# Changes to a nanobody against a glutaredoxin domain-containing protein

How does a binder cover a surface where greasy side chains lie among acidic ones? Burying hydrocarbon is generally favorable, while taking water away from a charge is costly unless a polar partner replaces it. This site on a eukaryotic glutaredoxin domain-containing protein presents both chemistries across its helical and strand surfaces.

Target sequence: MVFSKSYCPYCKATKTLLRDMNATFEVYELDKESDGSAIQDALEEISNQRTVPNVFIGQKHIGGNSDLQALKKTALPGMLQKANAL

Starting nanobody: QVQLVESGGGLVQPGGSLRLSCVDSRSIDSAVLMNWYRQAPGKERELVAALILGSFPLYADSVKGRFTISRDNAKNTVYLQMRDLKPEDTAVYYCNLLRRGRTEGSPWGQGTQVTVSS

All structures and binding outcomes here are computed predictions, and none has been measured. Numbering runs sequentially along each chain, without an antibody scheme, and residues belong to the binder unless marked as the target's. Each mutant is built on and compared with the reference, the best design so far.

1. True or false: F56->I, replacing a CDR2 ring that rests on target M1, F3, F56 and Q59, weakens predicted binding. True, it is predicted to weaken. No reliable pose emerges, so although isoleucine is hydrophobic, its branched shape may fit this patch poorly.

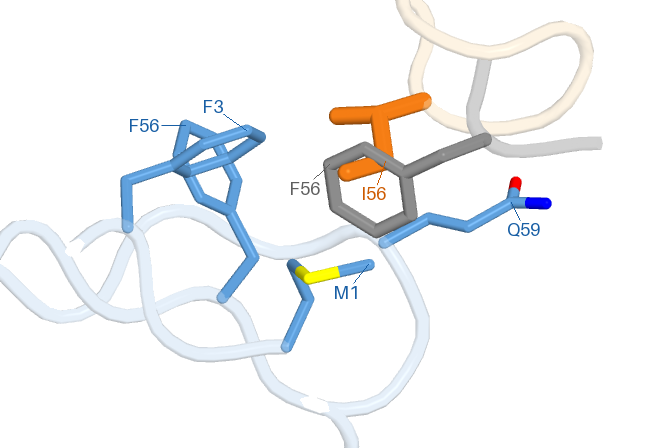
F56->I beside target M1, F3, F56 and Q59, with the old side chain gray, the new one orange and target residues blue. Here and below, any dashes link polar atoms that lie close in one sampled model; the text counts only contacts that most of the models share.

2. What consequence does R100->W have, given that this CDR3 arginine forms a salt bridge with target E33? Predicted binding becomes weaker. The mutant cannot be placed with confidence, perhaps because a bulky neutral ring suits this acidic area less than a flexible cation does.

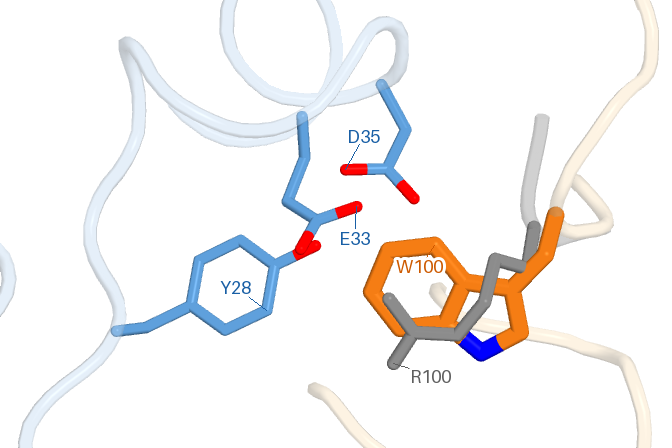
R100->W laid onto the reference pose, with target Y28, E33 and D35.

3. Can you predict how F56->K, at the ring touching target M1, F3, F56 and Q59, affects engagement? Weaker engagement is expected. The binding geometry is uncertain, but a charge would plausibly be costly against this mostly nonpolar patch.

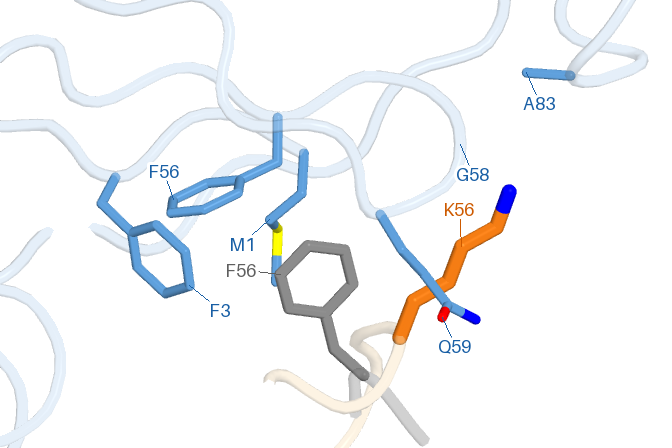
F56->K laid onto the reference pose, with target residues including M1, F3, F56 and Q59.

4. What's the verdict on L98->K, where the CDR3 leucine lies against target D35? Indifferent: predicted binding hardly moves, and leucine stays. Lysine rests on target A38 without forming a salt bridge. L33 also reaches target A38 and the G101 backbone hydrogen-bonds to target D35, while F56 leaves target Q59, so gains and losses may cancel.

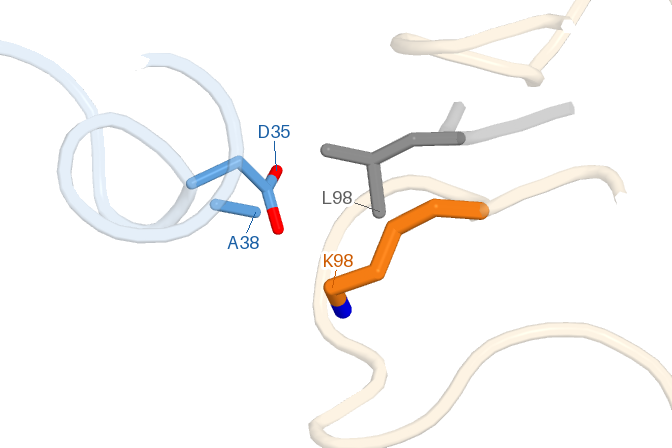
L98->K with target D35 and A38.

5. True or false: A50->V, at a CDR2 alanine with no lasting target contact, weakens predicted binding. False, it is predicted to strengthen, and this mutant becomes the reference. Valine reaches target I46, probably filling a hydrophobic gap. L33 gains target A38, L53 gains target I39, and Y37 hydrogen-bonds to target E45, while L47, F56 and L98 lose target A42, Q59 and D35, respectively.

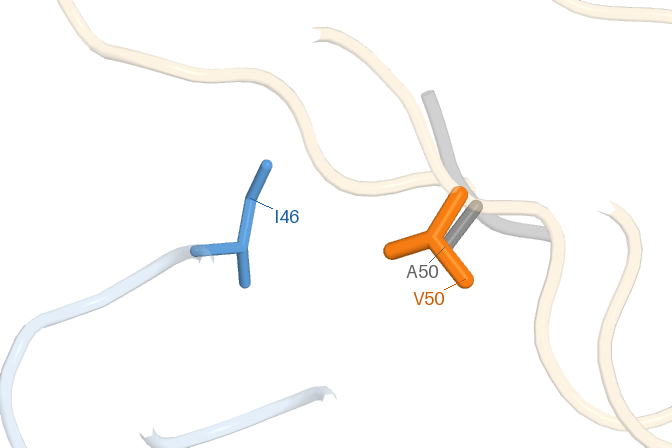
A50->V with target I46.

6. What does L33->I/Y59->V do to binding, when L33 in CDR1 sits on target A38 and A42, and Y59 in CDR2 grazes target I46 and Q59? Essentially nothing is predicted to change, and neither is kept. I33 adds target I39 to the leucine's contacts, and V59 only brushes target I46. Similar hydrophobes seem to serve about equally at 33.

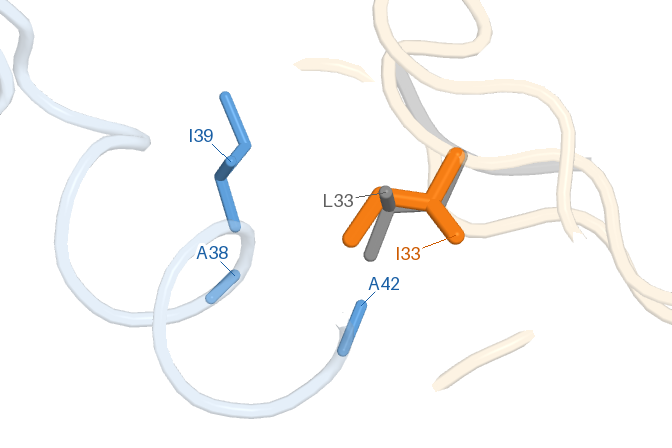
L33->I with target A38, I39 and A42.

7. How would you expect F56->A to affect engagement, with the ring now lying on target M1, F3 and F56? Far weaker engagement is predicted. No dependable pose is found, and a methyl group is probably too small to cover these strand residues.

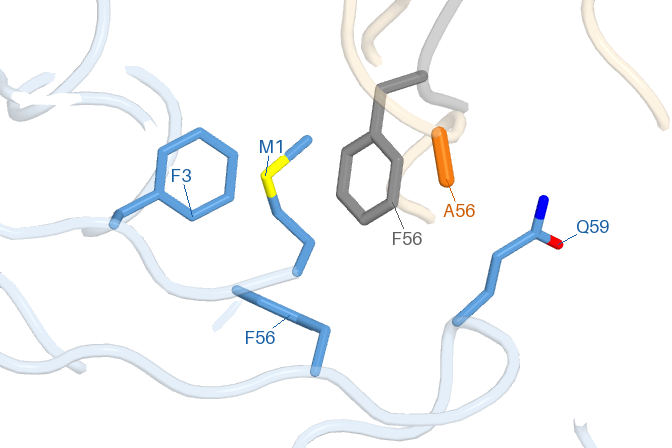
F56->A laid onto the reference pose, with target M1, F3, F56 and Q59.

8. What's the verdict on L33->E, replacing the leucine on target A38 and A42? Unfavorable: weaker predicted binding. Glutamate touches target I39 and hydrogen-bonds to its backbone, and L47 gains contacts with target A42 and E45. However, V50, I52 and Y37 lose target I46, I39 and E45, respectively. The new bonds probably cannot repay the lost packing and the burial of a charge.

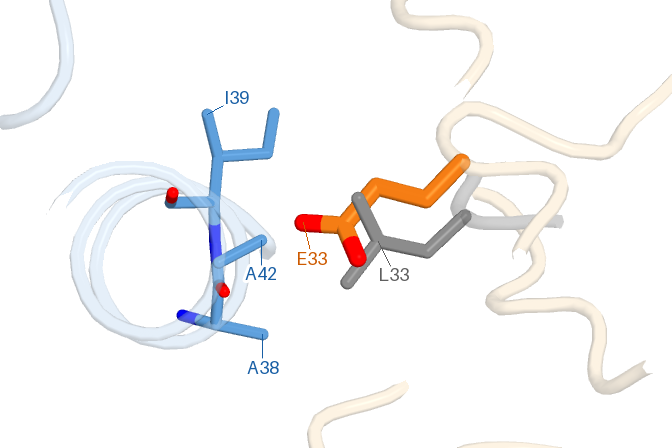
L33->E with target A38, I39 and A42.

9. True or false: V32->R/Y59->G weakens predicted binding, where V32 in CDR1 touches target D35 and Y59 skims target I46 and Q59. False; modelled binding barely shifts, and the reference stands. Arginine forms a salt bridge with target D35 and a hydrogen bond with target Y28, G59 grazes target I46, and L58 gains target Q59. Hydrogen bonds from Y37 to target E45 and from G101 to target D35 disappear, possibly offsetting those gains.

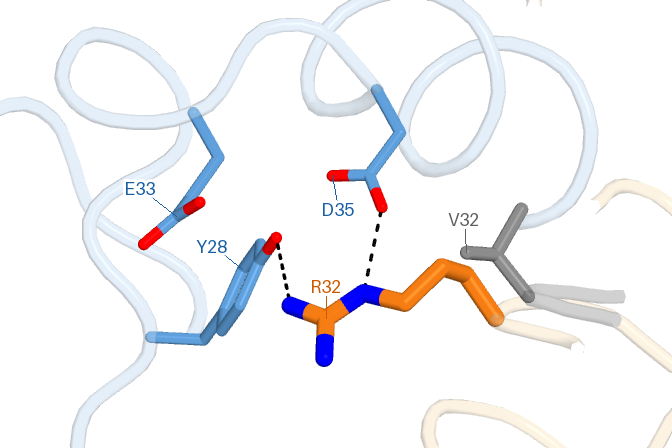
V32->R with target Y28, E33 and D35.

10. What consequence does F56->L/P57->Y have, when F56 covers target M1, F3 and F56, and P57 touches target Q59? Predicted binding becomes stronger, and both changes are carried forward. L56 meets target F3, F56 and Q59, and the Y57 backbone hydrogen-bonds to target Q59. V32 gains target I39 and L47 gains target A42 and E45, while L33, Y37 and I52 lose target A38, E45 and I39, respectively. Replacing proline frees a backbone NH and may let the loop settle while leucine preserves the hydrophobic cover, but neither change can be credited alone.

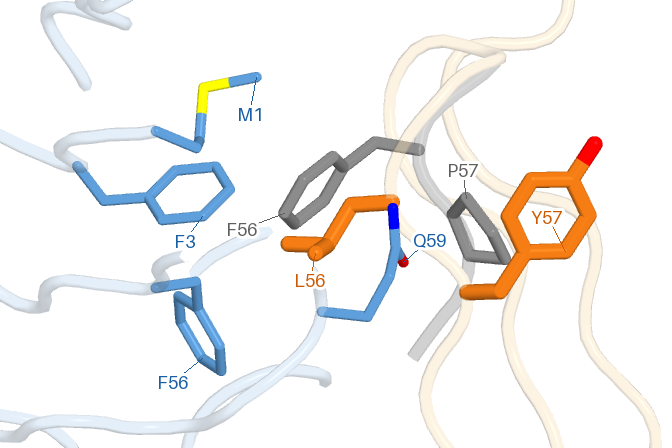
F56->L/P57->Y with target M1, F3, F56 and Q59.

11. What do you predict for T103->S, at a CDR3 threonine resting on target S34? Probably no change in modelled engagement, so threonine stays. Serine only skims target S34 and A38, while Y57 settles against target Q59. The threonine methyl appears to contribute little.

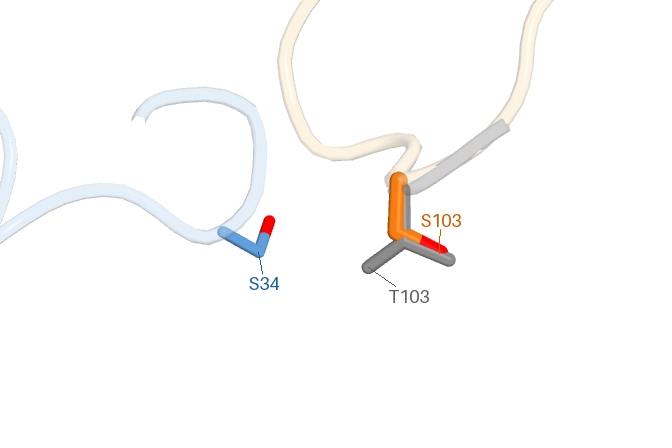
T103->S with target S34.

12. What's the verdict on G105->P, at a CDR3 glycine without persistent target contact? Favorable: stronger predicted binding, and proline joins the reference. It makes no lasting contact either, so contacts do not explain the gain. Proline may restrict the loop to a useful shape.

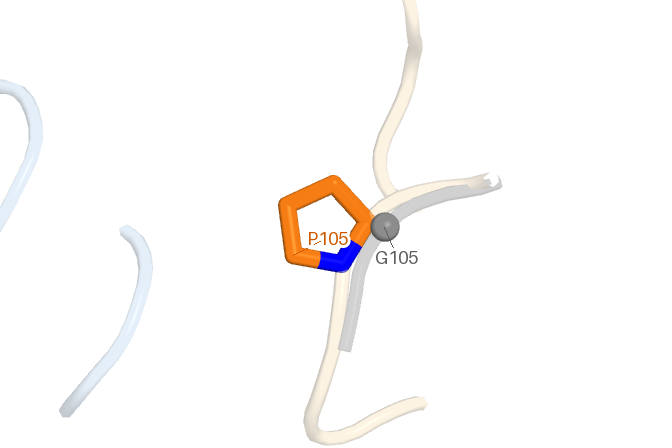
G105->P, with no target residue near enough to draw.

13. True or false: R102->Q, at a CDR3 arginine that only brushes target S34 and D35, weakens predicted binding. True, it is computed to weaken. Glutamine brushes the same residues, so the cause may be lost longer-range attraction to the acidic surface.

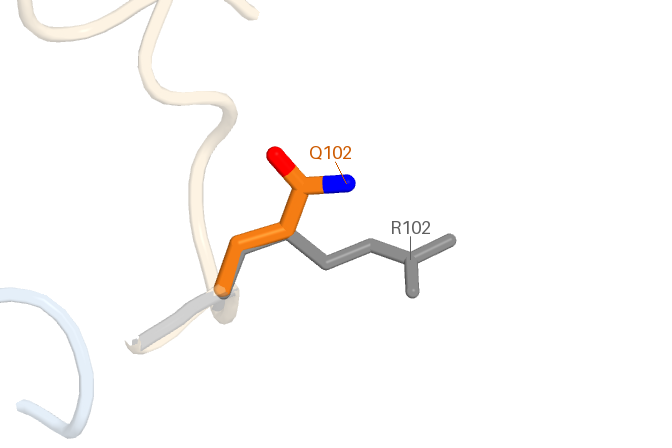
R102->Q, with no target residue near enough to draw.

14. What does L56->K/Y59->H do to binding, when L56 lies on target F3, F56 and Q59, and Y59 grazes target I46? Predicted binding becomes far weaker. No trustworthy pose remains. Lysine is the likelier cause, since it was also unfavorable alone at 56, though histidine may contribute.

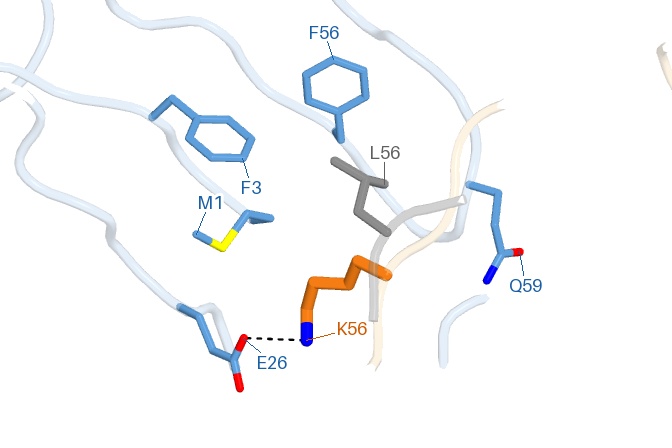
L56->K with target M1, F3, E26, F56 and Q59.

15. Can you predict the effect of V50->A/R102->Q, where valine contacts target I46 and arginine skims target S34 and D35? Weaker engagement is expected. Alanine no longer holds target I46, L33 loses target I39, and glutamine keeps only the glancing contacts. Both changes plausibly cost something, as earlier single changes favored valine and arginine.

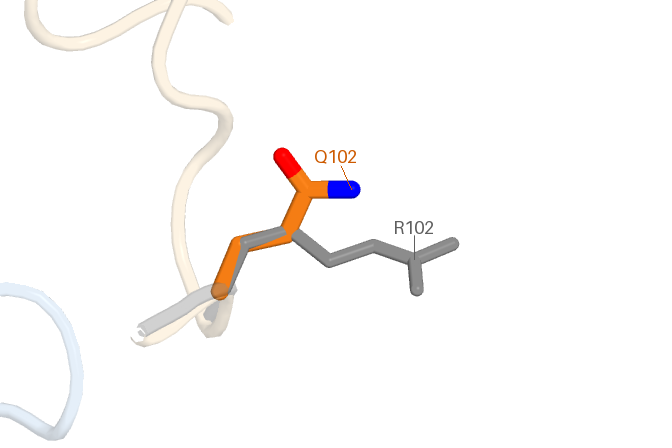
R102->Q in the double mutant, with no target residue near enough to draw.

16. What's the verdict on S55->Y/Y57->M, at two CDR2 residues that make backbone hydrogen bonds to target Q59? Strongly unfavorable: far weaker predicted binding. Both bonds persist, so the contacts leave the loss unexplained, and neither change can be singled out.

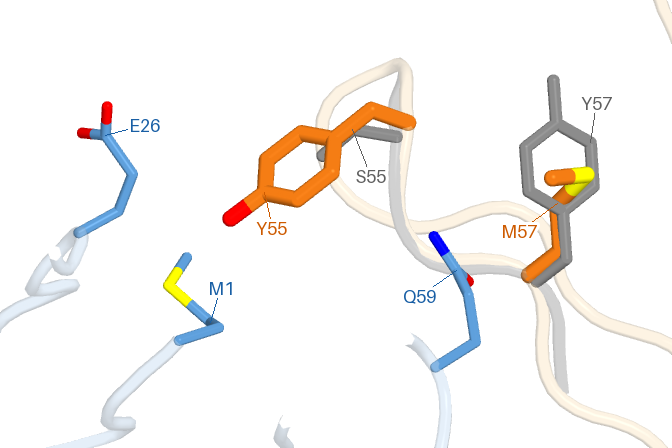
S55->Y/Y57->M with target M1, E26 and Q59.

17. True or false: S106->T, at a CDR3 serine with no lasting target contact, weakens predicted binding. False, it is predicted to strengthen, and threonine is kept. It too lacks a stable contact, so any explanation is tentative, but its branched side chain may steady the loop.

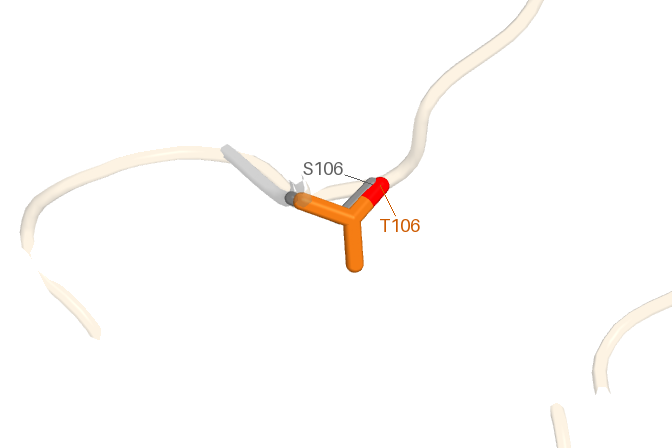
S106->T, with no target residue near enough to draw.

The best design carries A50->V/F56->L/P57->Y/G105->P/S106->T. It is predicted to bind far better than the starting nanobody, with a confidently modelled interface.

Final sequence: QVQLVESGGGLVQPGGSLRLSCVDSRSIDSAVLMNWYRQAPGKERELVAVLILGSLYLYADSVKGRFTISRDNAKNTVYLQMRDLKPEDTAVYYCNLLRRGRTEPTPWGQGTQVTVSS

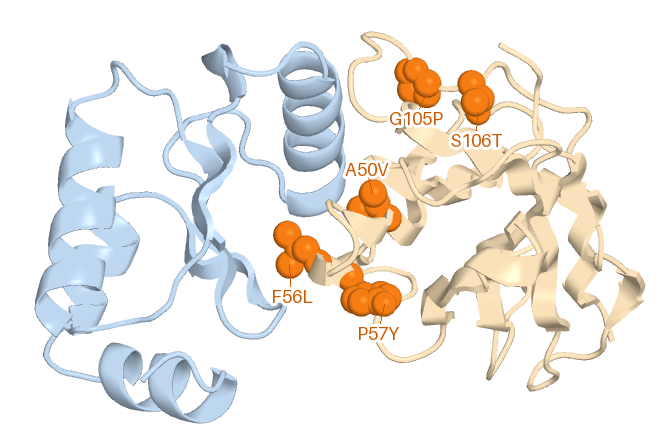
The final complex, with the target pale blue, the binder pale orange and side chains that differ from the start as orange spheres.

The predictions favor a broad hydrophobic face against this target. V32, L33, L47 and V50 cover the target's helical I39, A42 and I46. I52 and L58 span helix and strands, while L53 and L56 cover the target's M1, F3, Y28 and F56. Valine is preferred to alanine at 50, and 56 does well with phenylalanine, or better with leucine paired with Y57.

Around this face, the predictions favor backbone hydrogen bonds: L47 to target E45, S55 and Y57 to target Q59, and G101 to target S34 and D35. In CDR3 they favor keeping arginine at 100 and 102, with proline at 105 and threonine at 106 away from direct contact. Extra positive charge at 98, or at 32 alongside Y59->G, brings no predicted gain. The predictions argue against glutamate at 33, against lysine, alanine or isoleucine at 56, and against the S55->Y/Y57->M pair.